Reading the interface between a minibinder and a FrmR-family regulator

The target is a FrmR-family DNA-binding transcriptional regulator from Actinomycetes, possibly a single domain of it: MAEPESARAALNRLKRARGQLDAVIRMVEEGQDCESTVTQLAAVSKALDRAGFTLISSGLRECLADGVDGEAKEDSLKRLEKVFLSLA

The starting design is a 91-residue minibinder: DADDRVAALQRRLRQLARNGGDSRELGEFLREAEEQAEEVERRYRRARRALVDDGDDEDAIEDYMQLLMEEWDYRRIVRAARALLRAAENQ

Predicted structure:
Amino acid sequence: MAEPESARAALNRLKRARGQLDAVIRMVEEGQDCESTVTQLAAVSKALDRAGFTLISSGLRECLADGVDGEAKEDSLKRLEKVFLSLA
Amino acid sequence: DADDRVAALQRRLRQLARNGGDSRELGEFLREAEEQAEEVERRYRRARRALVDDGDDEDAIEDYMQLLMEEWDYRRIVRAARALLRAAENQ
Repeated sequence: MAEPESARAALNRLKRARGQLDAVIRMVEEGQDCESTVTQLAAVSKALDRAGFTLISSGLRECLADGVDGEAKEDSLKRLEKVFLSLA
Repeated sequence: DADDRVAALQRRLRQLARNGGDSRELGEFLREAEEQAEEVERRYRRARRALVDDGDDEDAIEDYMQLLMEEWDYRRIVRAARALLRAAENQ
């Protein structure tokens, strides 16, 4: 799916989101105020969106590789589109 | 500019959410957002066909990616507007 550089970028974004989610979990466990907790959760959601964009961009470029017939290439692009748009 | 259209709709959606927009206003917004989403969908399908025919054109790749991100944004806008409209209709 992803080239090494794109996979590294997506992995880093996912790791950041994981850390932010861990922070949200601690906030809930400690009974911190709702506004602060939801604000941090929104940051997690944004980080996951960025990771998704990175993964899709990498996958798209892989689907465009030469040597595959047009129908197979189109089917791969459609599958990738469906997955990406389902995250919306 | 397509990015400007998305941003404008996002601002209007936030204003409607804050003001507790009435169902008529929300319905009009939803129809506008759906129309824009349908236009973007036609465009990204056309861009995809172009990439199937000629996948080496970097400008075409960038155009396709931009349109996918626009469609992603529009789907979120439409979903949120539908939720607001349902809430307004149930009051």

The binder's second and third helices lie against a mostly helical surface. There the target offers nonpolar Phe53, Leu60, Leu64, Phe84 and Leu85, bordered by charged Asp49, Arg61, Glu74 and Glu81, with Ala88 ending the chain. Every structure and binding effect here is computed, and none is measured. Each variant is compared with the parent sequence, the best design up to that point.

1. What does Tyr64Thr do to a third-helix ring that touches the target's Leu60 and hydrogen-bonds to its Glu81? The change is predicted to be harmful. Threonine keeps a hydroxyl but finds no lasting partner, probably because it is too short to span the gap.

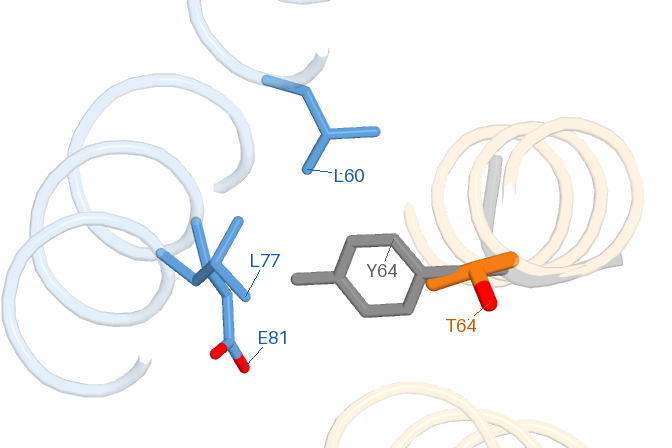
Tyr64Thr near the target's Leu60, Leu77 and Glu81, with the old side chain gray, the new one orange and target residues blue. Here and below, any dashes link polar atoms that lie close in one sampled model; the discussion ignores those that don't recur across predictions.

2. How does the binder take Arg75Gly, where the third-helix arginine rests against the target's Leu85? This variant scores far below the parent sequence, and its placement on the target becomes uncertain. Glycine has no side chain to cover the leucine and tends to loosen helices, and either effect could contribute.

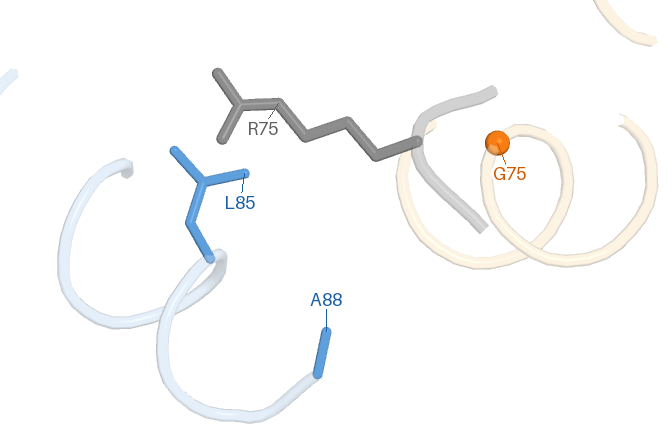
Arg75Gly with the target's Leu85 and Ala88.

3. A turn earlier, the binder's Glu71 also leans on the target's Leu85, so what follows from Glu71Val? It is predicted to destabilize the complex. Valine only grazes the leucine, and the binder's Tyr44 loses touch with it too. In this setting, reach may matter more than a nonpolar side chain.

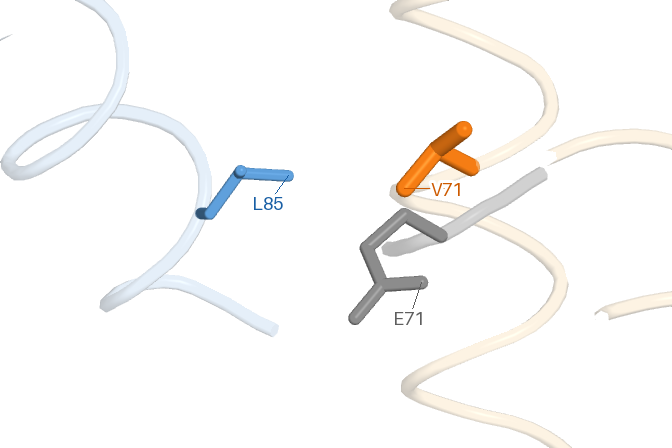
Glu71Val beside the target's Leu85.

4. What about Arg76Phe + Arg79Ile, farther along the third helix? Arg76 forms a salt bridge with the target's Asp49, and Arg79 hydrogen-bonds to the backbone of its Ala88. The pair is predicted to be strongly deleterious. No reliable binding arrangement emerges. Neither replacement can make those polar bonds, a plausible cause, though their separate effects are unknown.

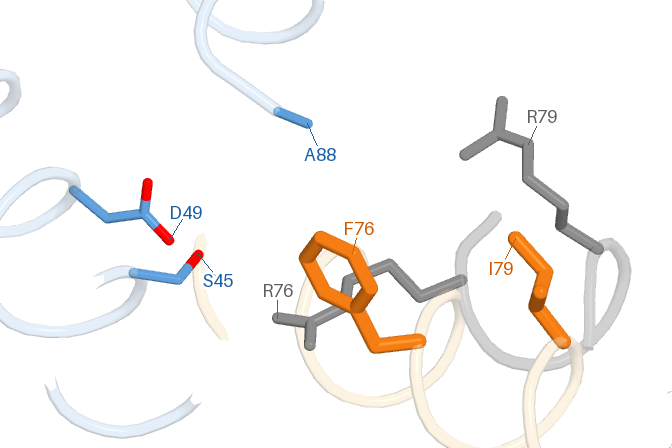
Arg76Phe + Arg79Ile with the target's Ser45, Asp49 and Ala88.

5. What comes of Asp56Thr + Arg75His? The binder's loop residue Asp56 lies near the target's like-charged Asp66, while Arg75 covers its Leu85. Together they score below the parent sequence. Thr56 removes the charge and meets the target's Leu64, but His75 holds no contact. Uncovering Leu85 may outweigh any gain in the loop.

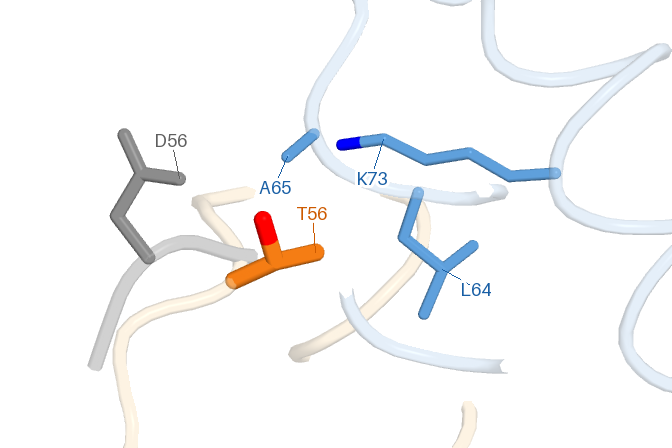
Asp56Thr near the target's Leu64, Ala65 and Lys73, with the old binder laid onto the new pose.

6. How does Ile61Leu + Tyr64Phe fare, given that the binder's Ile61 touches the target's Leu64 and its Tyr64 bonds to the target's Glu81? The combination is predicted to be harmful. The model cannot place this binder with confidence. Phenylalanine lacks the bonding hydroxyl, but the differently branched leucine could also be responsible.

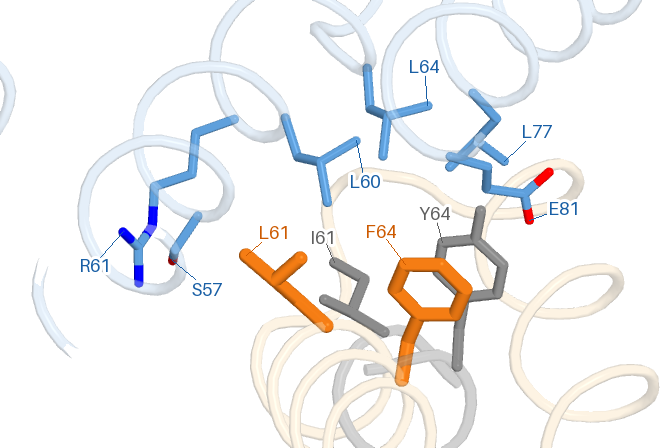
Ile61Leu + Tyr64Phe among the target's Leu60, Arg61, Leu64 and Glu81.

7. In the middle of the third helix, Leu68 lies against the target's Glu81 and Phe84; what happens with Leu68Val? The change is predicted to be neutral, and the parent sequence stays. Valine keeps Phe84 and trades Glu81 for Leu85, so a smaller nonpolar side chain appears adequate.

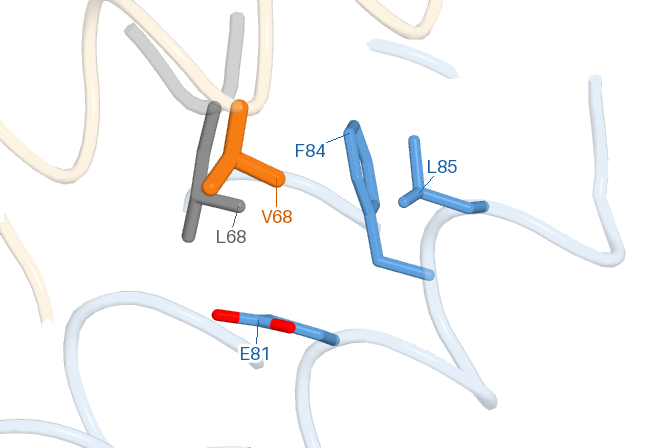
Leu68Val with the target's Glu81, Phe84 and Leu85.

8. What is the effect of Asp1Ser + Trp72Phe? The binder's Asp1 has no regular partner. Its Trp72 touches the target's Asp49, Phe53, Phe84, Leu85, Leu87 and Ala88, and hydrogen-bonds to the Phe84 backbone. The pair is predicted to stabilize the complex and becomes the parent sequence. Ser1 stays unengaged. Phe72 gives up the hydrogen bond and Phe53, which the binder's Met65 and Leu68 now reach. The smaller ring may let its neighbors settle closer, although neither change is tested alone.

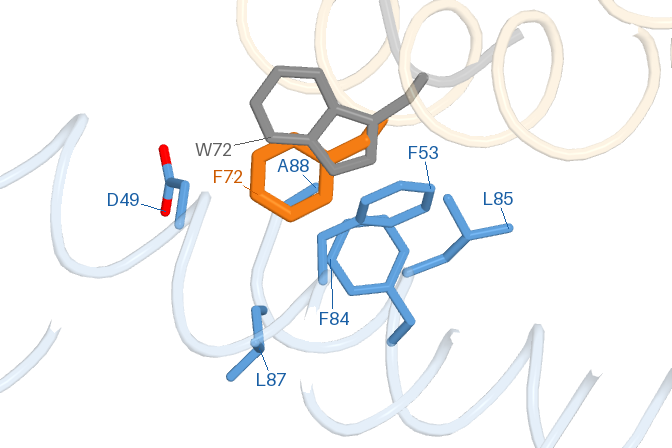
Trp72Phe amid the target's Asp49, Phe53, Phe84, Leu85, Leu87 and Ala88.

9. Now that the binder's Met65 spans the target's Phe53, Ser57 and Leu60, what does Met65Gly do? It is predicted to be deleterious. Glycine scarcely reaches Phe53, and the binder's Leu68 loses that ring as well. The long methionine probably fills space that is now left empty.

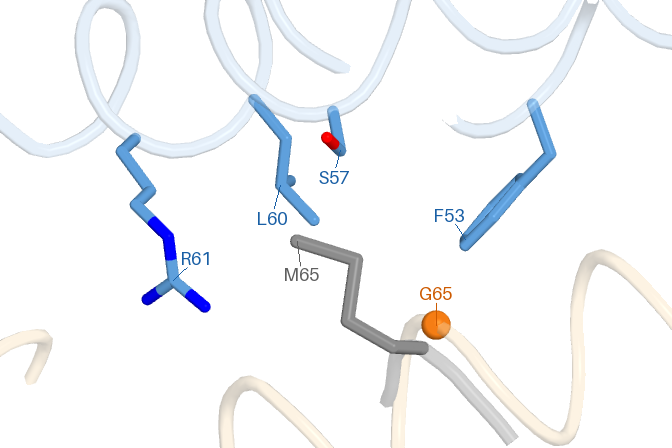
Met65Gly facing the target's Phe53, Ser57, Leu60 and Arg61.

10. On the binder's second helix, Arg49 pairs with the target's Glu74, so how does Arg49Lys compare? It scores about level with the parent sequence and is not kept. Lysine holds no persistent contact, while the binder's Asp56 gains a salt bridge to the target's Lys73. The original pairing seems dispensable.

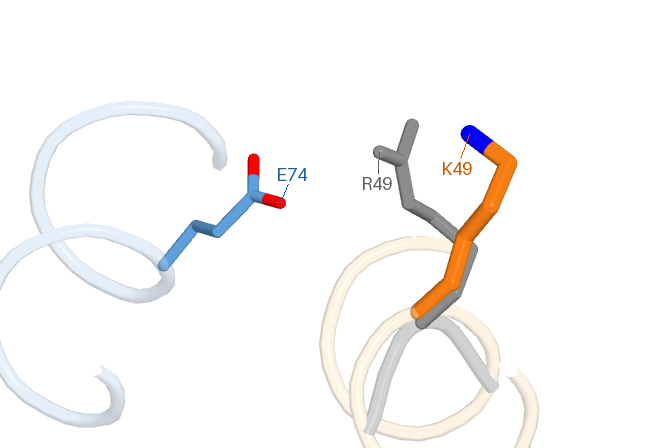
Arg49Lys near the target's Glu74.

11. Where does Glu62Leu + Phe72Tyr lead? The binder's Glu62 pairs with the target's Arg61, and Phe72 sits among its Asp49, Phe84 and Leu85. The variant is predicted to destabilize the complex greatly. Leu62 hardly meets Arg61, and Tyr72 hydrogen-bonds to Asp49 but leaves Leu85. The Glu62 bridge also vanishes in variant 10 at no evident cost, so suspicion leans toward the hydroxyl drawing the ring out of position.

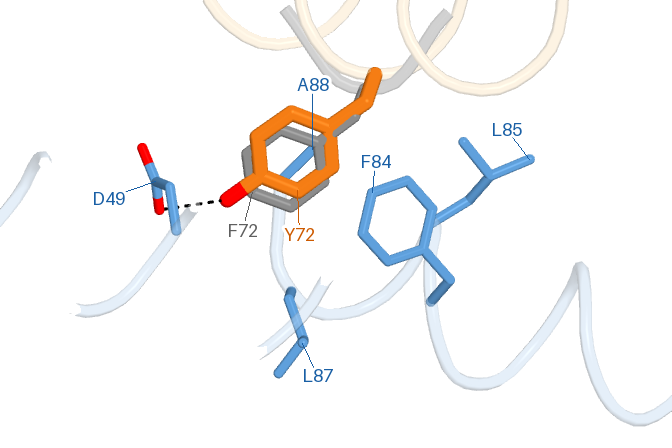
Phe72Tyr with the target's Asp49, Phe84, Leu85, Leu87 and Ala88.

12. And Glu58Ala + Phe72Lys, which replaces that same ring and another third-helix partner of the target's Arg61? This variant falls far below the parent sequence in the predictions. Ala58 loses its contact, and Lys72 forms a salt bridge with the target's Asp49 but leaves its Leu85. A charge may suit this largely nonpolar spot poorly, though losing both bridges to Arg61 could matter too.

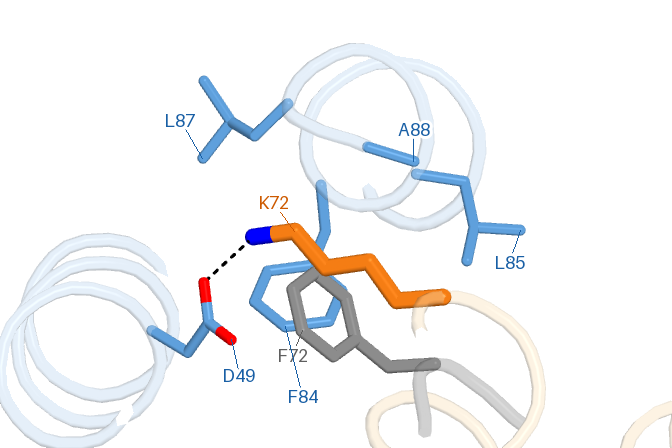
Phe72Lys with the target's Asp49, Phe84, Leu85, Leu87 and Ala88.

13. The binder's Tyr64 still lies along the target's Glu81 and hydrogen-bonds to it; what does Tyr64Arg bring? The change is predicted to be harmful. Arginine makes a salt bridge with Glu81 and touches the target's Leu77, yet the binder's Met65 loses Leu60 and its Leu68 loses Phe53. Tyrosine's rigid shape may support packing that a flexible chain does not.

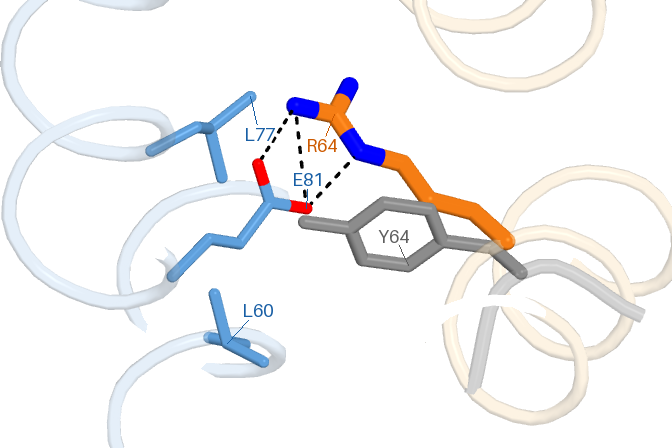
Tyr64Arg beside the target's Leu60, Leu77 and Glu81.

14. What happens when Arg49Met removes the charge from the binder's partner for the target's Glu74? It is predicted to be harmless, with no gain to carry forward. Methionine simply lies against Glu74. As with lysine, the salt bridge appears to add little, perhaps because water competes for it.

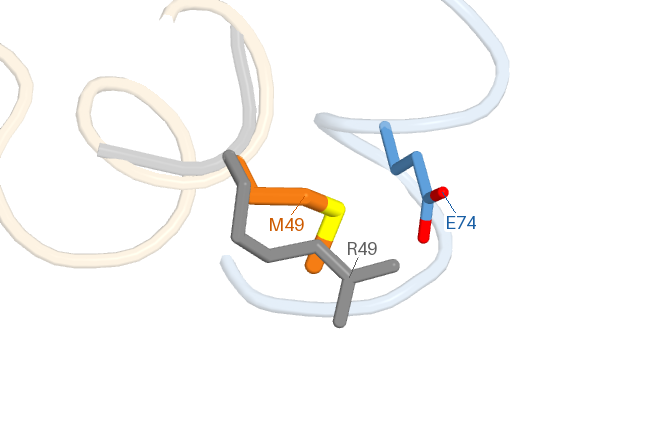
Arg49Met near the target's Glu74.

15. The binder's Arg76 pairs with the target's Asp49, touches its Ala88 and hydrogen-bonds to its Leu87 backbone, so how does Arg76Lys do? It is predicted to be beneficial and becomes the parent sequence. Lysine keeps the salt bridge and Ala88 but drops the backbone bond. Its slimmer tip may fit better, though no new contact explains the gain.

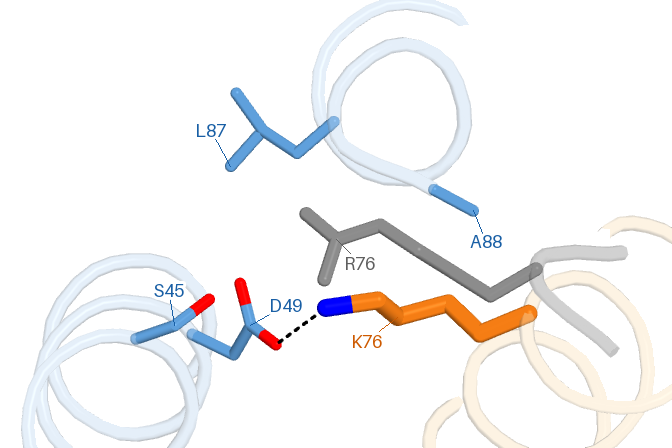
Arg76Lys with the target's Ser45, Asp49, Leu87 and Ala88.

16. What of Glu34Gln + Glu71Val, when the binder's second-helix Glu34 has no steady partner and its Glu71 touches the target's Leu85? The pair is predicted to be neutral and is left behind. Gln34 remains unengaged, and Val71 again only brushes Leu85. The penalty of variant 3 does not recur, which could reflect Gln34 or the altered parent sequence.

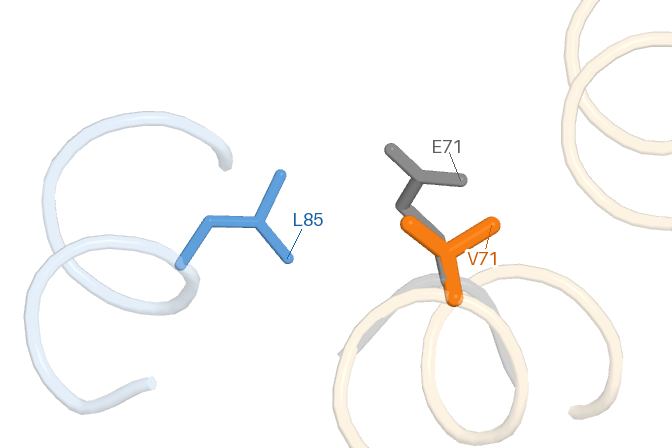
Glu71Val next to the target's Leu85.

17. How does the third helix respond to Met69Trp + Lys76Trp? Met69 touches the target's Arg50, Phe53 and Phe84, while Lys76 pairs with its Asp49. The variant scores below the parent sequence. Trp69 spreads onto the target's Lys46 and Asp49, but Trp76 makes no salt bridge and only skims Ala88. Wider contact apparently fails to repay the lost charge, or the rings crowd the site.

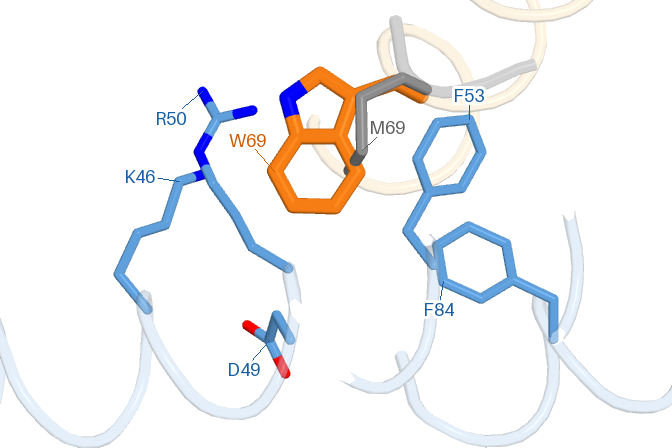
Met69Trp with the target's Lys46, Asp49, Arg50, Phe53 and Phe84.

18. What results from Phe72Trp + Arg79Met, which alters the binder's ring beside the target's Phe84 and its hydrogen bond to the Ala88 backbone? The pair is predicted to be severely harmful. Trp72 regains the target's Phe53, the binder's Leu68 and Met69 lose aromatic contacts, and Met79 hardly reaches Ala88. Both crowding and the missing bond are plausible causes.

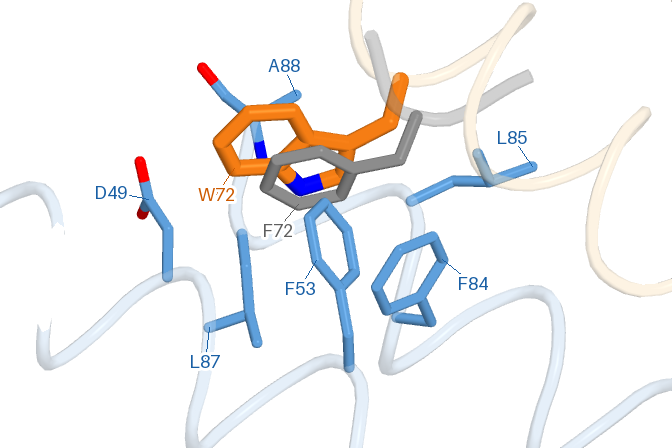
Phe72Trp among the target's Asp49, Phe53, Phe84, Leu85, Leu87 and Ala88.

19. On the second helix, Val52 meets the target's Gly70 and Glu74; what does Val52Ile do? It is predicted to be neutral, so the parent sequence stands. Isoleucine keeps the same partners, suggesting room for an extra carbon but little reward for it.

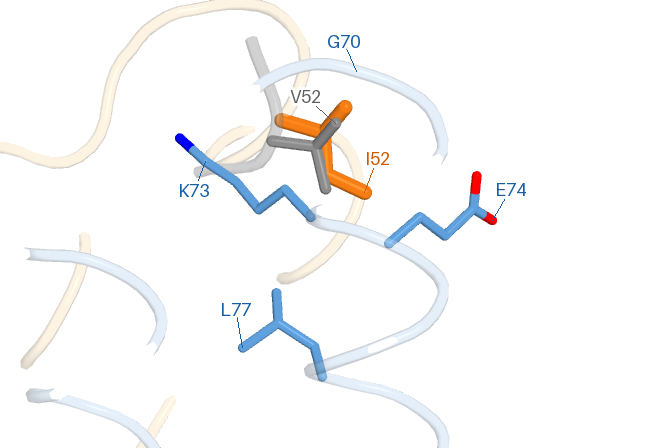
Val52Ile near the target's Gly70, Lys73, Glu74 and Leu77.

The best design overall comes from variant 15 and carries Asp1Ser + Trp72Phe + Arg76Lys. It scores far above the starting design, with a confidently predicted interface: SADDRVAALQRRLRQLARNGGDSRELGEFLREAEEQAEEVERRYRRARRALVDDGDDEDAIEDYMQLLMEEFDYRKIVRAARALLRAAENQ

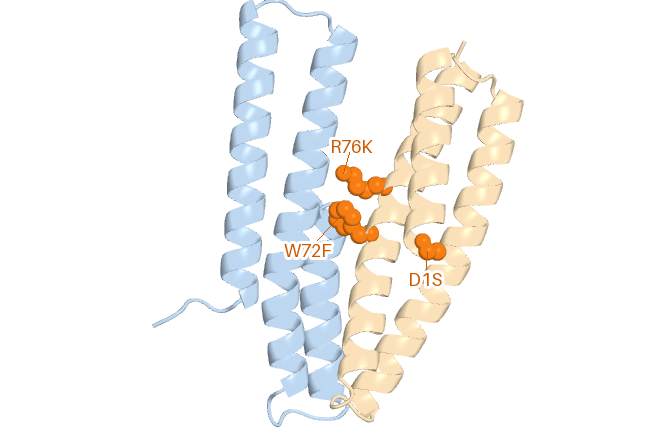
The final complex, with the target pale blue, the binder pale orange and side chains that differ from the start as orange spheres.

What does this target want? The predictions favor nonpolar cover for its Phe53, Phe84 and Leu85, supplied by the binder's Met65, Leu68, Met69 and Phe72, with valine tolerated at 68. Beside that patch they favor Tyr64 bonded to the target's Glu81 and a long Arg75 over its Leu85. Near the target's chain end, they favor lysine at binder position 76 for Asp49 and keeping Arg79 for the Ala88 backbone. The binder's Arg48, Leu51, Glu58 and Ile61 hold the other end, though none is varied alone, while its positions 49 and 52 accept some variation.

The predictions argue against glycine at binder positions 65 and 75, and against replacing Tyr64. With less certainty, because the changes come in pairs, they also disfavor polar or larger residues at 72 and nonpolar ones at 76 and 79. A new hydrogen bond or salt bridge does not by itself raise predicted binding when the surrounding packing suffers.